# Designing a minibinder for a bacterial helix-turn-helix protein

The target is a bacterial helix-turn-helix domain protein.

Target sequence: MHIDKNFIGKKIKQARKKIKLSQAELAEKVDLSDKHIGRIEAGKYLPNFLNFVKIMEVLNIDFSDFGLNIHKVNDESRKELLELIYSANDKEINLYLKLIKTLKENI

Starting binder: MSLSERARSALKRMAFSFPGRVSEASRRRVERLLEEAEEADDERMNEIFMELFEIYLEVESSQ

A model of the two together, with the target as the first chain:
Amino acid sequence: MHIDKNFIGKKIKQARKKIKLSQAELAEKVDLSDKHIGRIEAGKYLPNFLNFVKIMEVLNIDFSDFGLNIHKVNDESRKELLELIYSANDKEINLYLKLIKTLKENI
Amino acid sequence: MSLSERARSALKRMAFSFPGRVSEASRRRVERLLEEAEEADDERMNEIFMELFEIYLEVESSQ
Repeated sequence: MHIDKNFIGKKIKQARKKIKLSQAELAEKVDLSDKHIGRIEAGKYLPNFLNFVKIMEVLNIDFSDFGLNIHKVNDESRKELLELIYSANDKEINLYLKLIKTLKENI
Repeated sequence: MSLSERARSALKRMAFSFPGRVSEASRRRVERLLEEAEEADDERMNEIFMELFEIYLEVESSQ
């Protein structure tokens, strides 16, 4: 399997330009050097995962923007539900599940 | 939340978003990686990410 650093770097560059950040501004926001950002965007380095997460957060992108075939979530209600699920502790998720099952049974 | 906690949440989002056409073997591998992510340090999280990415590419190429 080949990891395509060029594809990753190109998507990061496109997202950065879309929100009109310079490489230096992105570098400051993610605590990397502007040279490191430039090399990532040029496809010379794959970012370490924690740095990748910071970059995605600053640029407001996720794995779907990199061509990973992820189930599309194309409405706001579904997005909010997924966020609740991901952030829930064990007690909260159990309560959500019980509520949703009860509602479904009465439809 | 700390960066490590946010990174762990991102790994979970990636794992839960796997296509419904993955093989049973790939699904089990993803599930094991997800369980391991709960206690993973930063270096291990990066390794888990790379393994999940490899599984995605395998699934995409098998169509």

All structures and binding effects here are model predictions, so experiments might show something different.

## Around target F49 and E57

Q: The starting design is the current lead. Its M45, on helix 3, only grazes target F49 and L50. What does M45V do?

A: The mutant ranks far worse, and the model cannot place it reliably on the target. Such light contacts do not explain the loss. Valine is shorter and less suited to helices than methionine, so it may disturb the binder's own structure.

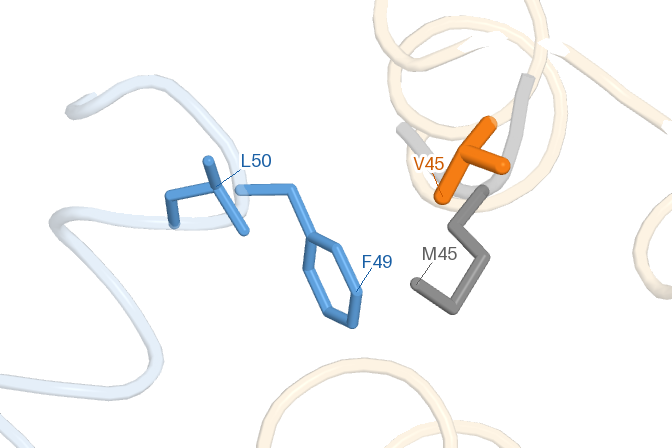
M45V beside target F49 and L50, with the old side chain in gray, the new one in orange and target residues in blue. The close-ups each come from a single predicted structure, whose polar contacts are dashed; the description keeps to bonds found in a majority of the models.

Q: Binder R6, on helix 1, lies against target E57 and forms a salt bridge with it. How does R6K fare?

A: The modelled interaction gets much weaker. Lysine keeps the salt bridge, while binder A7 loses target L50 and binder M45 settles against target F49. Positive charge alone seems insufficient, and arginine's reach or broad guanidinium group may matter.

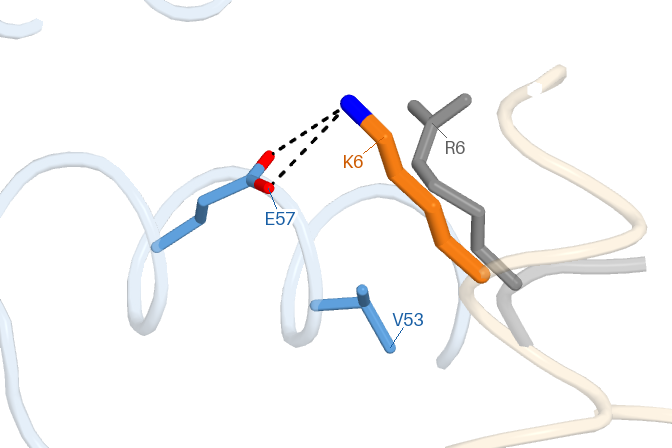
R6K with target V53 and E57.

Q: Binder N46, on helix 3, rests against target F49 and hydrogen-bonds to its backbone. What happens with N46L?

A: The calculation strongly disfavors it and finds no dependable binding arrangement. Leucine is close to asparagine in size, but its side chain cannot form hydrogen bonds, so the mutation probably removes a polar anchor.

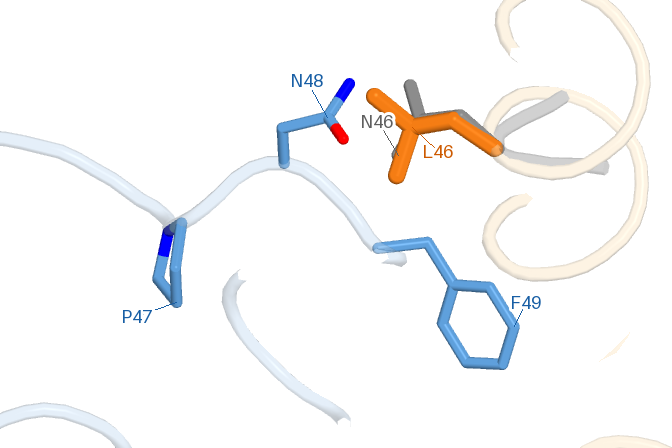
N46L, laid onto the current lead's pose, near target P47, N48 and F49.

## Helix 3 and the loop after helix 1

Q: Near the end of helix 3, binder E60 just brushes target N69. What follows from E60H?

A: The ranking stays about the same, and the mutation is not kept. Histidine meets target I3, as does binder Y56, and binder F49 and F53 reach target L46. However, binder R13 and F16 lose target Y86, and binder M50 loses target I3. The gains and losses may cancel.

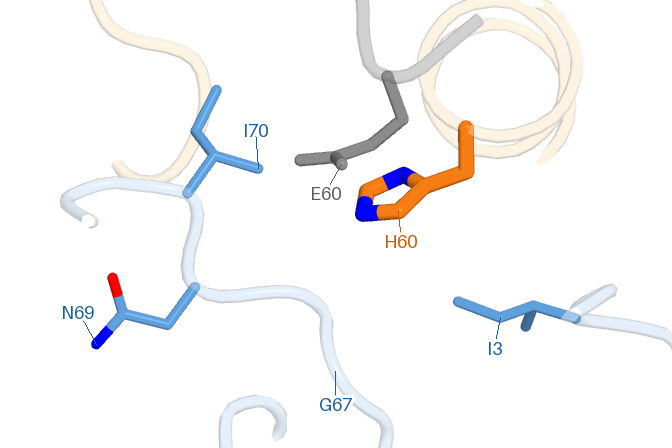
E60H among target I3, G67, N69 and I70.

Q: Binder F18 sits in a loop and has no lasting contact with the target. How does F18I compare with the current lead?

A: The modelled interaction is essentially unchanged, so F18 stays. Isoleucine does not engage the target either, which probably explains why exchanging a ring for a branched chain matters so little.

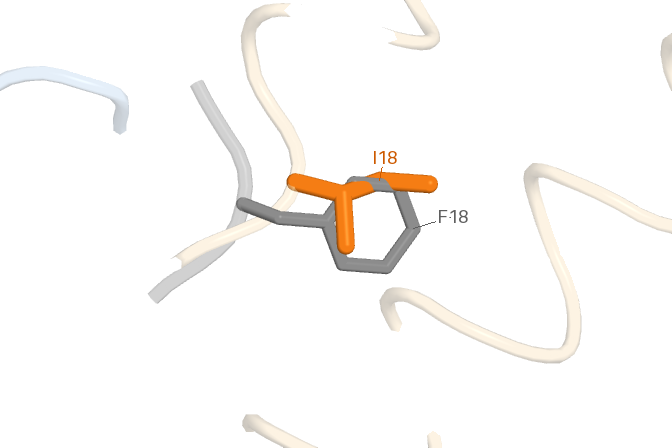
F18I, with no target residue close enough to draw.

Q: Binder N46 touches target F49 and bonds to its backbone through a small amide. What comes of the aromatic replacement N46Y?

A: This mutant is a far poorer predicted binder. Tyrosine spreads over target L46, P47, N48, F49 and F52, and hydrogen-bonds to the backbone of P47 instead. The binder shifts, gaining contacts with target V53 and M56, while its L3, R6 and A7 lose their packing against target K54, E57 and L50, respectively. The bulky ring seems to gain local contacts at the cost of the overall fit.

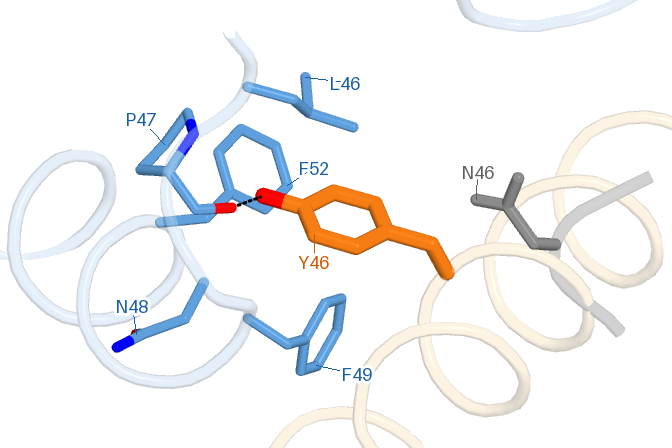
N46Y with target L46, P47, N48, F49 and F52.

Q: Back in the loop, where binder F18 has no regular partner on the target, what does F18L change?

A: It ranks about level with the current lead and is set aside. Leucine also finds no consistent partner, though neighboring binder S17 moves from target I70 to N69. Together with F18I, this suggests that the aromatic ring is dispensable.

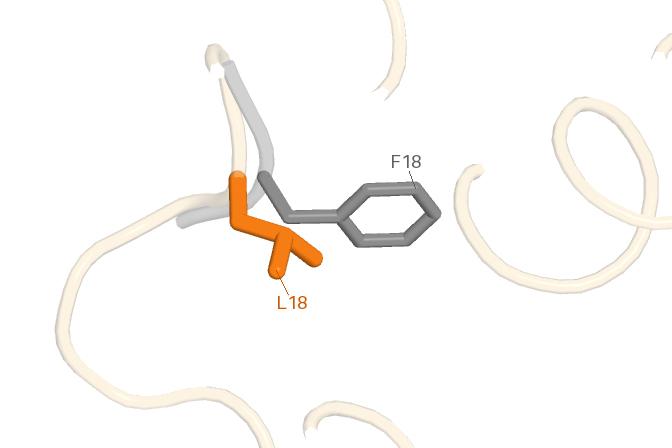
F18L, with no target residue near enough to show.

## Helix 3 and the target's N-terminal region

Q: Binder F53, on helix 3, contacts target I3 and L68. What is the effect of F53W?

A: The modelled interaction gets stronger, and this mutant becomes the current lead. Tryptophan keeps those partners and also reaches target I8, F52 and F66. Its larger ring system probably fills a hydrophobic pocket that phenylalanine only partly occupies.

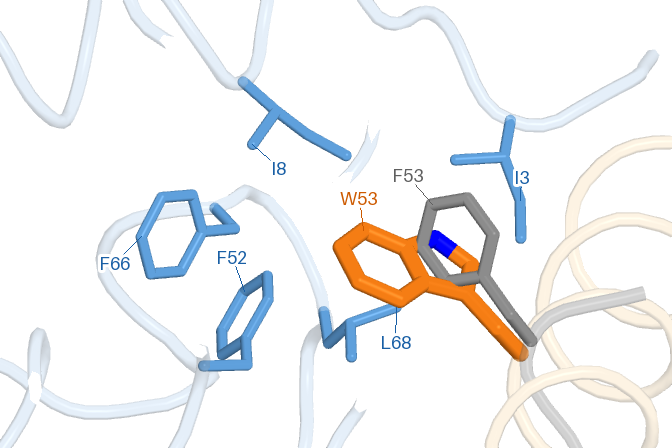
F53W among target I3, I8, F52, F66 and L68.

Q: One helical turn earlier, binder M50 lies against target I3 and L46. How does M50I fare?

A: It is predicted to stabilize the complex and joins F53W in the current lead. Isoleucine keeps target I3 but gives up target L46, and binder R13 no longer rests on target Y86. These contacts do not account for the gain. Possibly a compact, less flexible side chain fits more readily beside the new tryptophan.

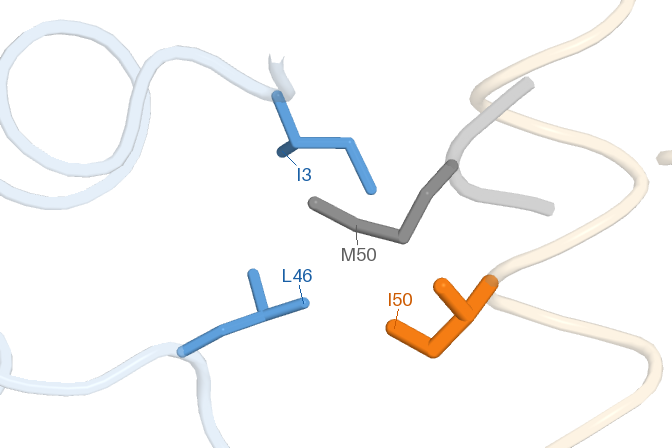
M50I beside target I3 and L46.

Q: In the current lead, S61 at the end of helix 3 touches target M1. What does S61D do?

A: The calculation has no real preference, so serine stays. Aspartate still touches target M1, and its negative charge gains no salt bridge, which may be why it adds nothing.

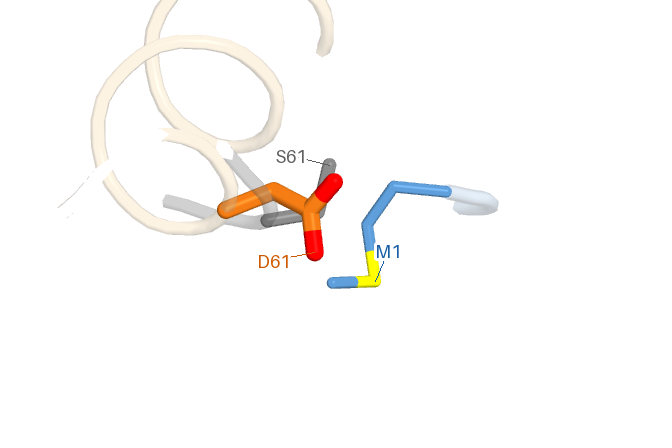
S61D next to target M1.

Q: What about S61Y, which replaces the same serine beside target M1 with a large ring?

A: It ranks worse. Tyrosine also contacts only target M1, so the contacts offer no clear cause. The ring may be awkward to accommodate where the smaller serine and aspartate fit.

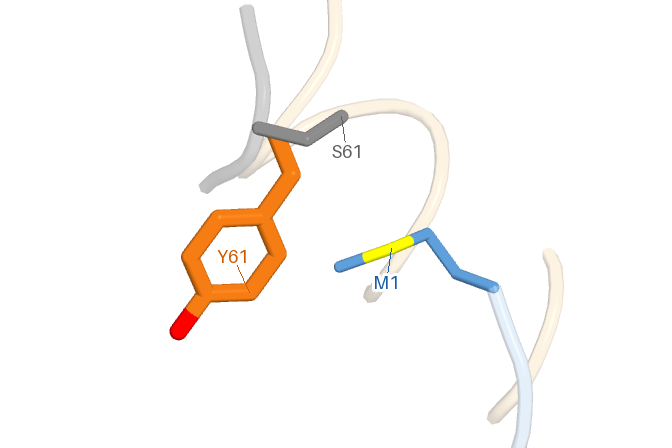
S61Y next to target M1.

## Helix 1 and the target's N48 to E57 stretch

Q: Binder S9, on helix 1, makes no persistent target contact. How does the calculation treat S9D?

A: Predicted binding hardly changes, and the mutation is not carried forward. Aspartate likewise stays out of regular contact, suggesting that this position contributes little to the interface.

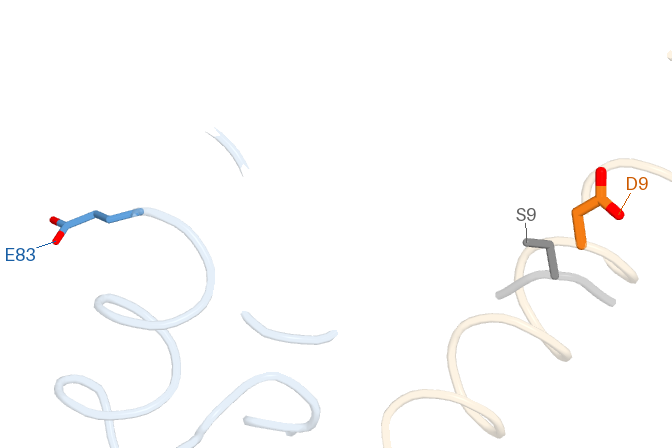
S9D with target E83.

Q: In the current lead, N46 touches target N48 and F49 and hydrogen-bonds to the latter's backbone. What happens when N46Q lengthens the side chain by one carbon?

A: The mutant is a poorer predicted binder, although glutamine preserves both the contacts and the hydrogen bond. The loss is smaller than those from leucine and tyrosine in the starting design. A reasonable inference is that this particular bond matters, and that asparagine makes it with better geometry.

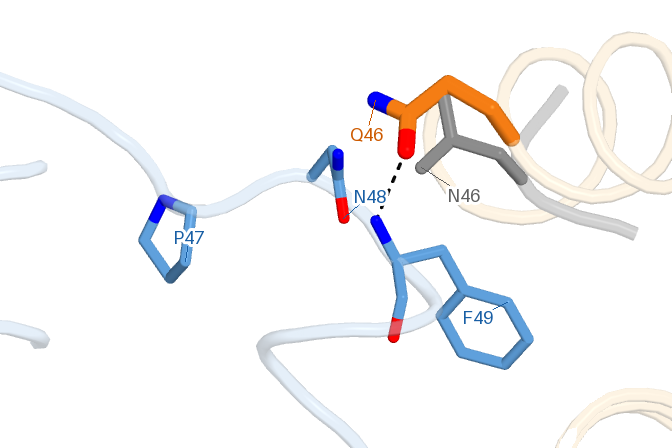
N46Q near target P47, N48 and F49.

Q: Binder R6 still forms its salt bridge with target E57. What is the result of R6Y?

A: It is predicted to destabilize the complex greatly. Tyrosine leans on target V53, the salt bridge disappears, and binder A7 loses target L50. Since lysine also fares badly, the site appears to need both the charge and the shape of arginine.

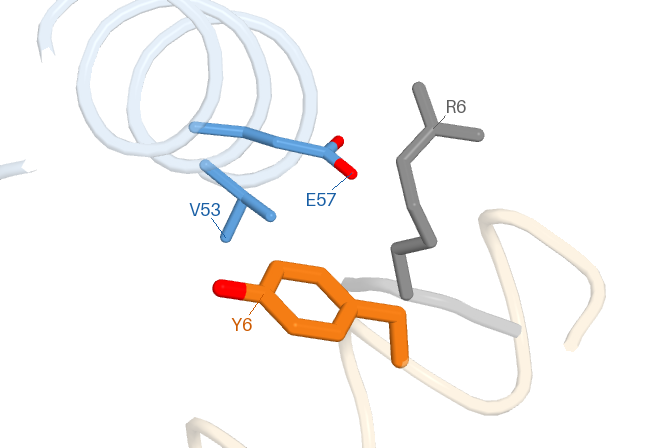
R6Y with target V53 and E57.

Q: Binder A7, on helix 1, sets its methyl group against target F49 and L50. How does A7K rank?

A: It ranks far worse. Lysine keeps target F49 but loses L50. Some contacts appear elsewhere, including binder R13 with target D62, but binder L3, D42 and N46 lose their packing against target K54, L50 and F49, respectively. A long, charged side chain probably crowds this snug, nonpolar spot.

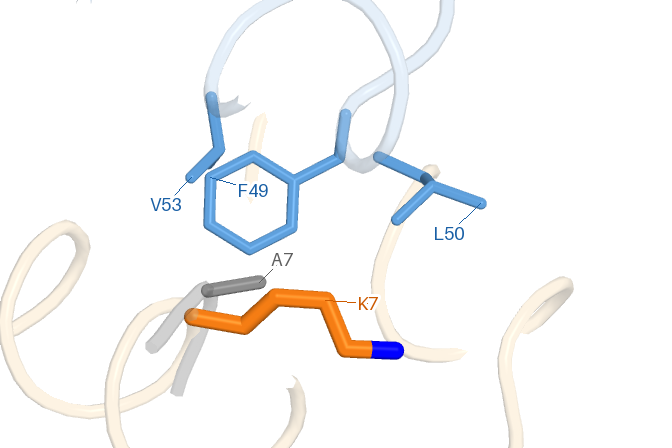
A7K near target F49, L50 and V53, with the old binder laid onto the new pose.

Q: At the start of helix 1, binder L3 lies across target L50 and K54. What does L3Q bring?

A: The modelled interaction becomes much weaker. Glutamine retains target K54, but both it and binder A7 lose contact with target L50. A polar amide is likely a poor substitute for leucine in covering that hydrophobic side chain.

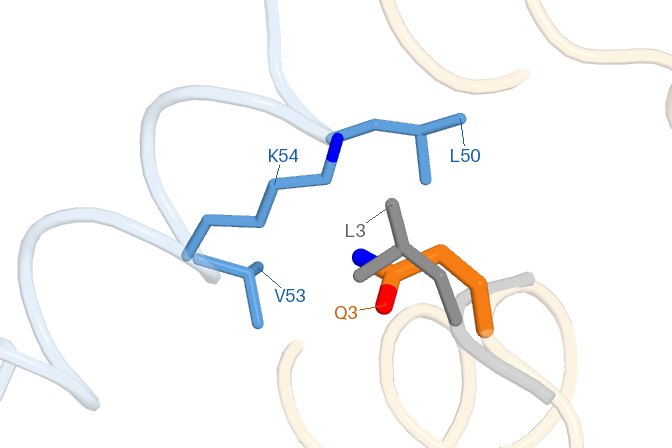
L3Q near target L50, V53 and K54, with the old binder laid onto the new pose.

Q: A7E places a negative charge where the binder's alanine meets target F49 and L50. How does it fare?

A: It is heavily disfavored by the calculation. Glutamate touches both residues, yet binder L3 loses target K54 and binder D42 loses target L50, as with A7K. New contacts, such as binder A10 and M45 with target F49, do not compensate. Similar losses with opposite charges suggest that the trouble is bulk, or burying a charge of either sign.

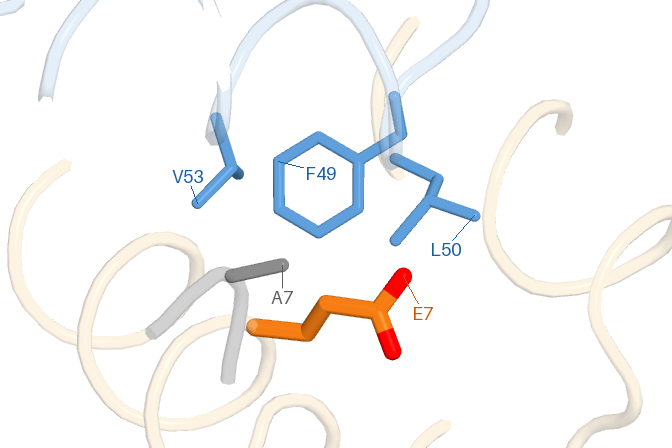
A7E with target F49, L50 and V53.

## The whole interface

The best design carries F53W and M50I. It ranks far better than the starting binder, and its interface is predicted with confidence.

Final binder: MSLSERARSALKRMAFSFPGRVSEASRRRVERLLEEAEEADDERMNEIFIELWEIYLEVESSQ

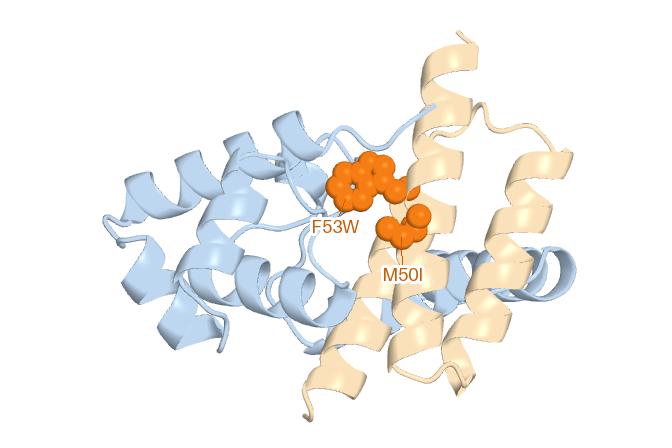
The final complex, with the target in pale blue, the binder in pale orange and the M50I and F53W side chains as orange spheres.

On binder helix 3, the predictions favor a large aromatic tryptophan at position 53, among target I3, I8, F52 and F66, and a compact hydrophobic isoleucine at 50, against target I3. At 46 they prefer asparagine's short amide, bonded to the backbone of target F49. Methionine is preferred to valine at 45, despite its marginal contact.

On binder helix 1, they favor hydrophobic L3 and small A7 against target L50, with R6 paired to target E57. Binder positions 9, 18 and 60 tolerate the replacements tried, as 61 tolerates aspartate, but none offers a gain.

The predictions argue against long charged residues at binder position 7, a polar residue at 3, tyrosine at 61, and replacing R6 or N46, even with their closest chemical relatives. Added bulk is favored at 53, where the target appears to have hydrophobic space to receive it.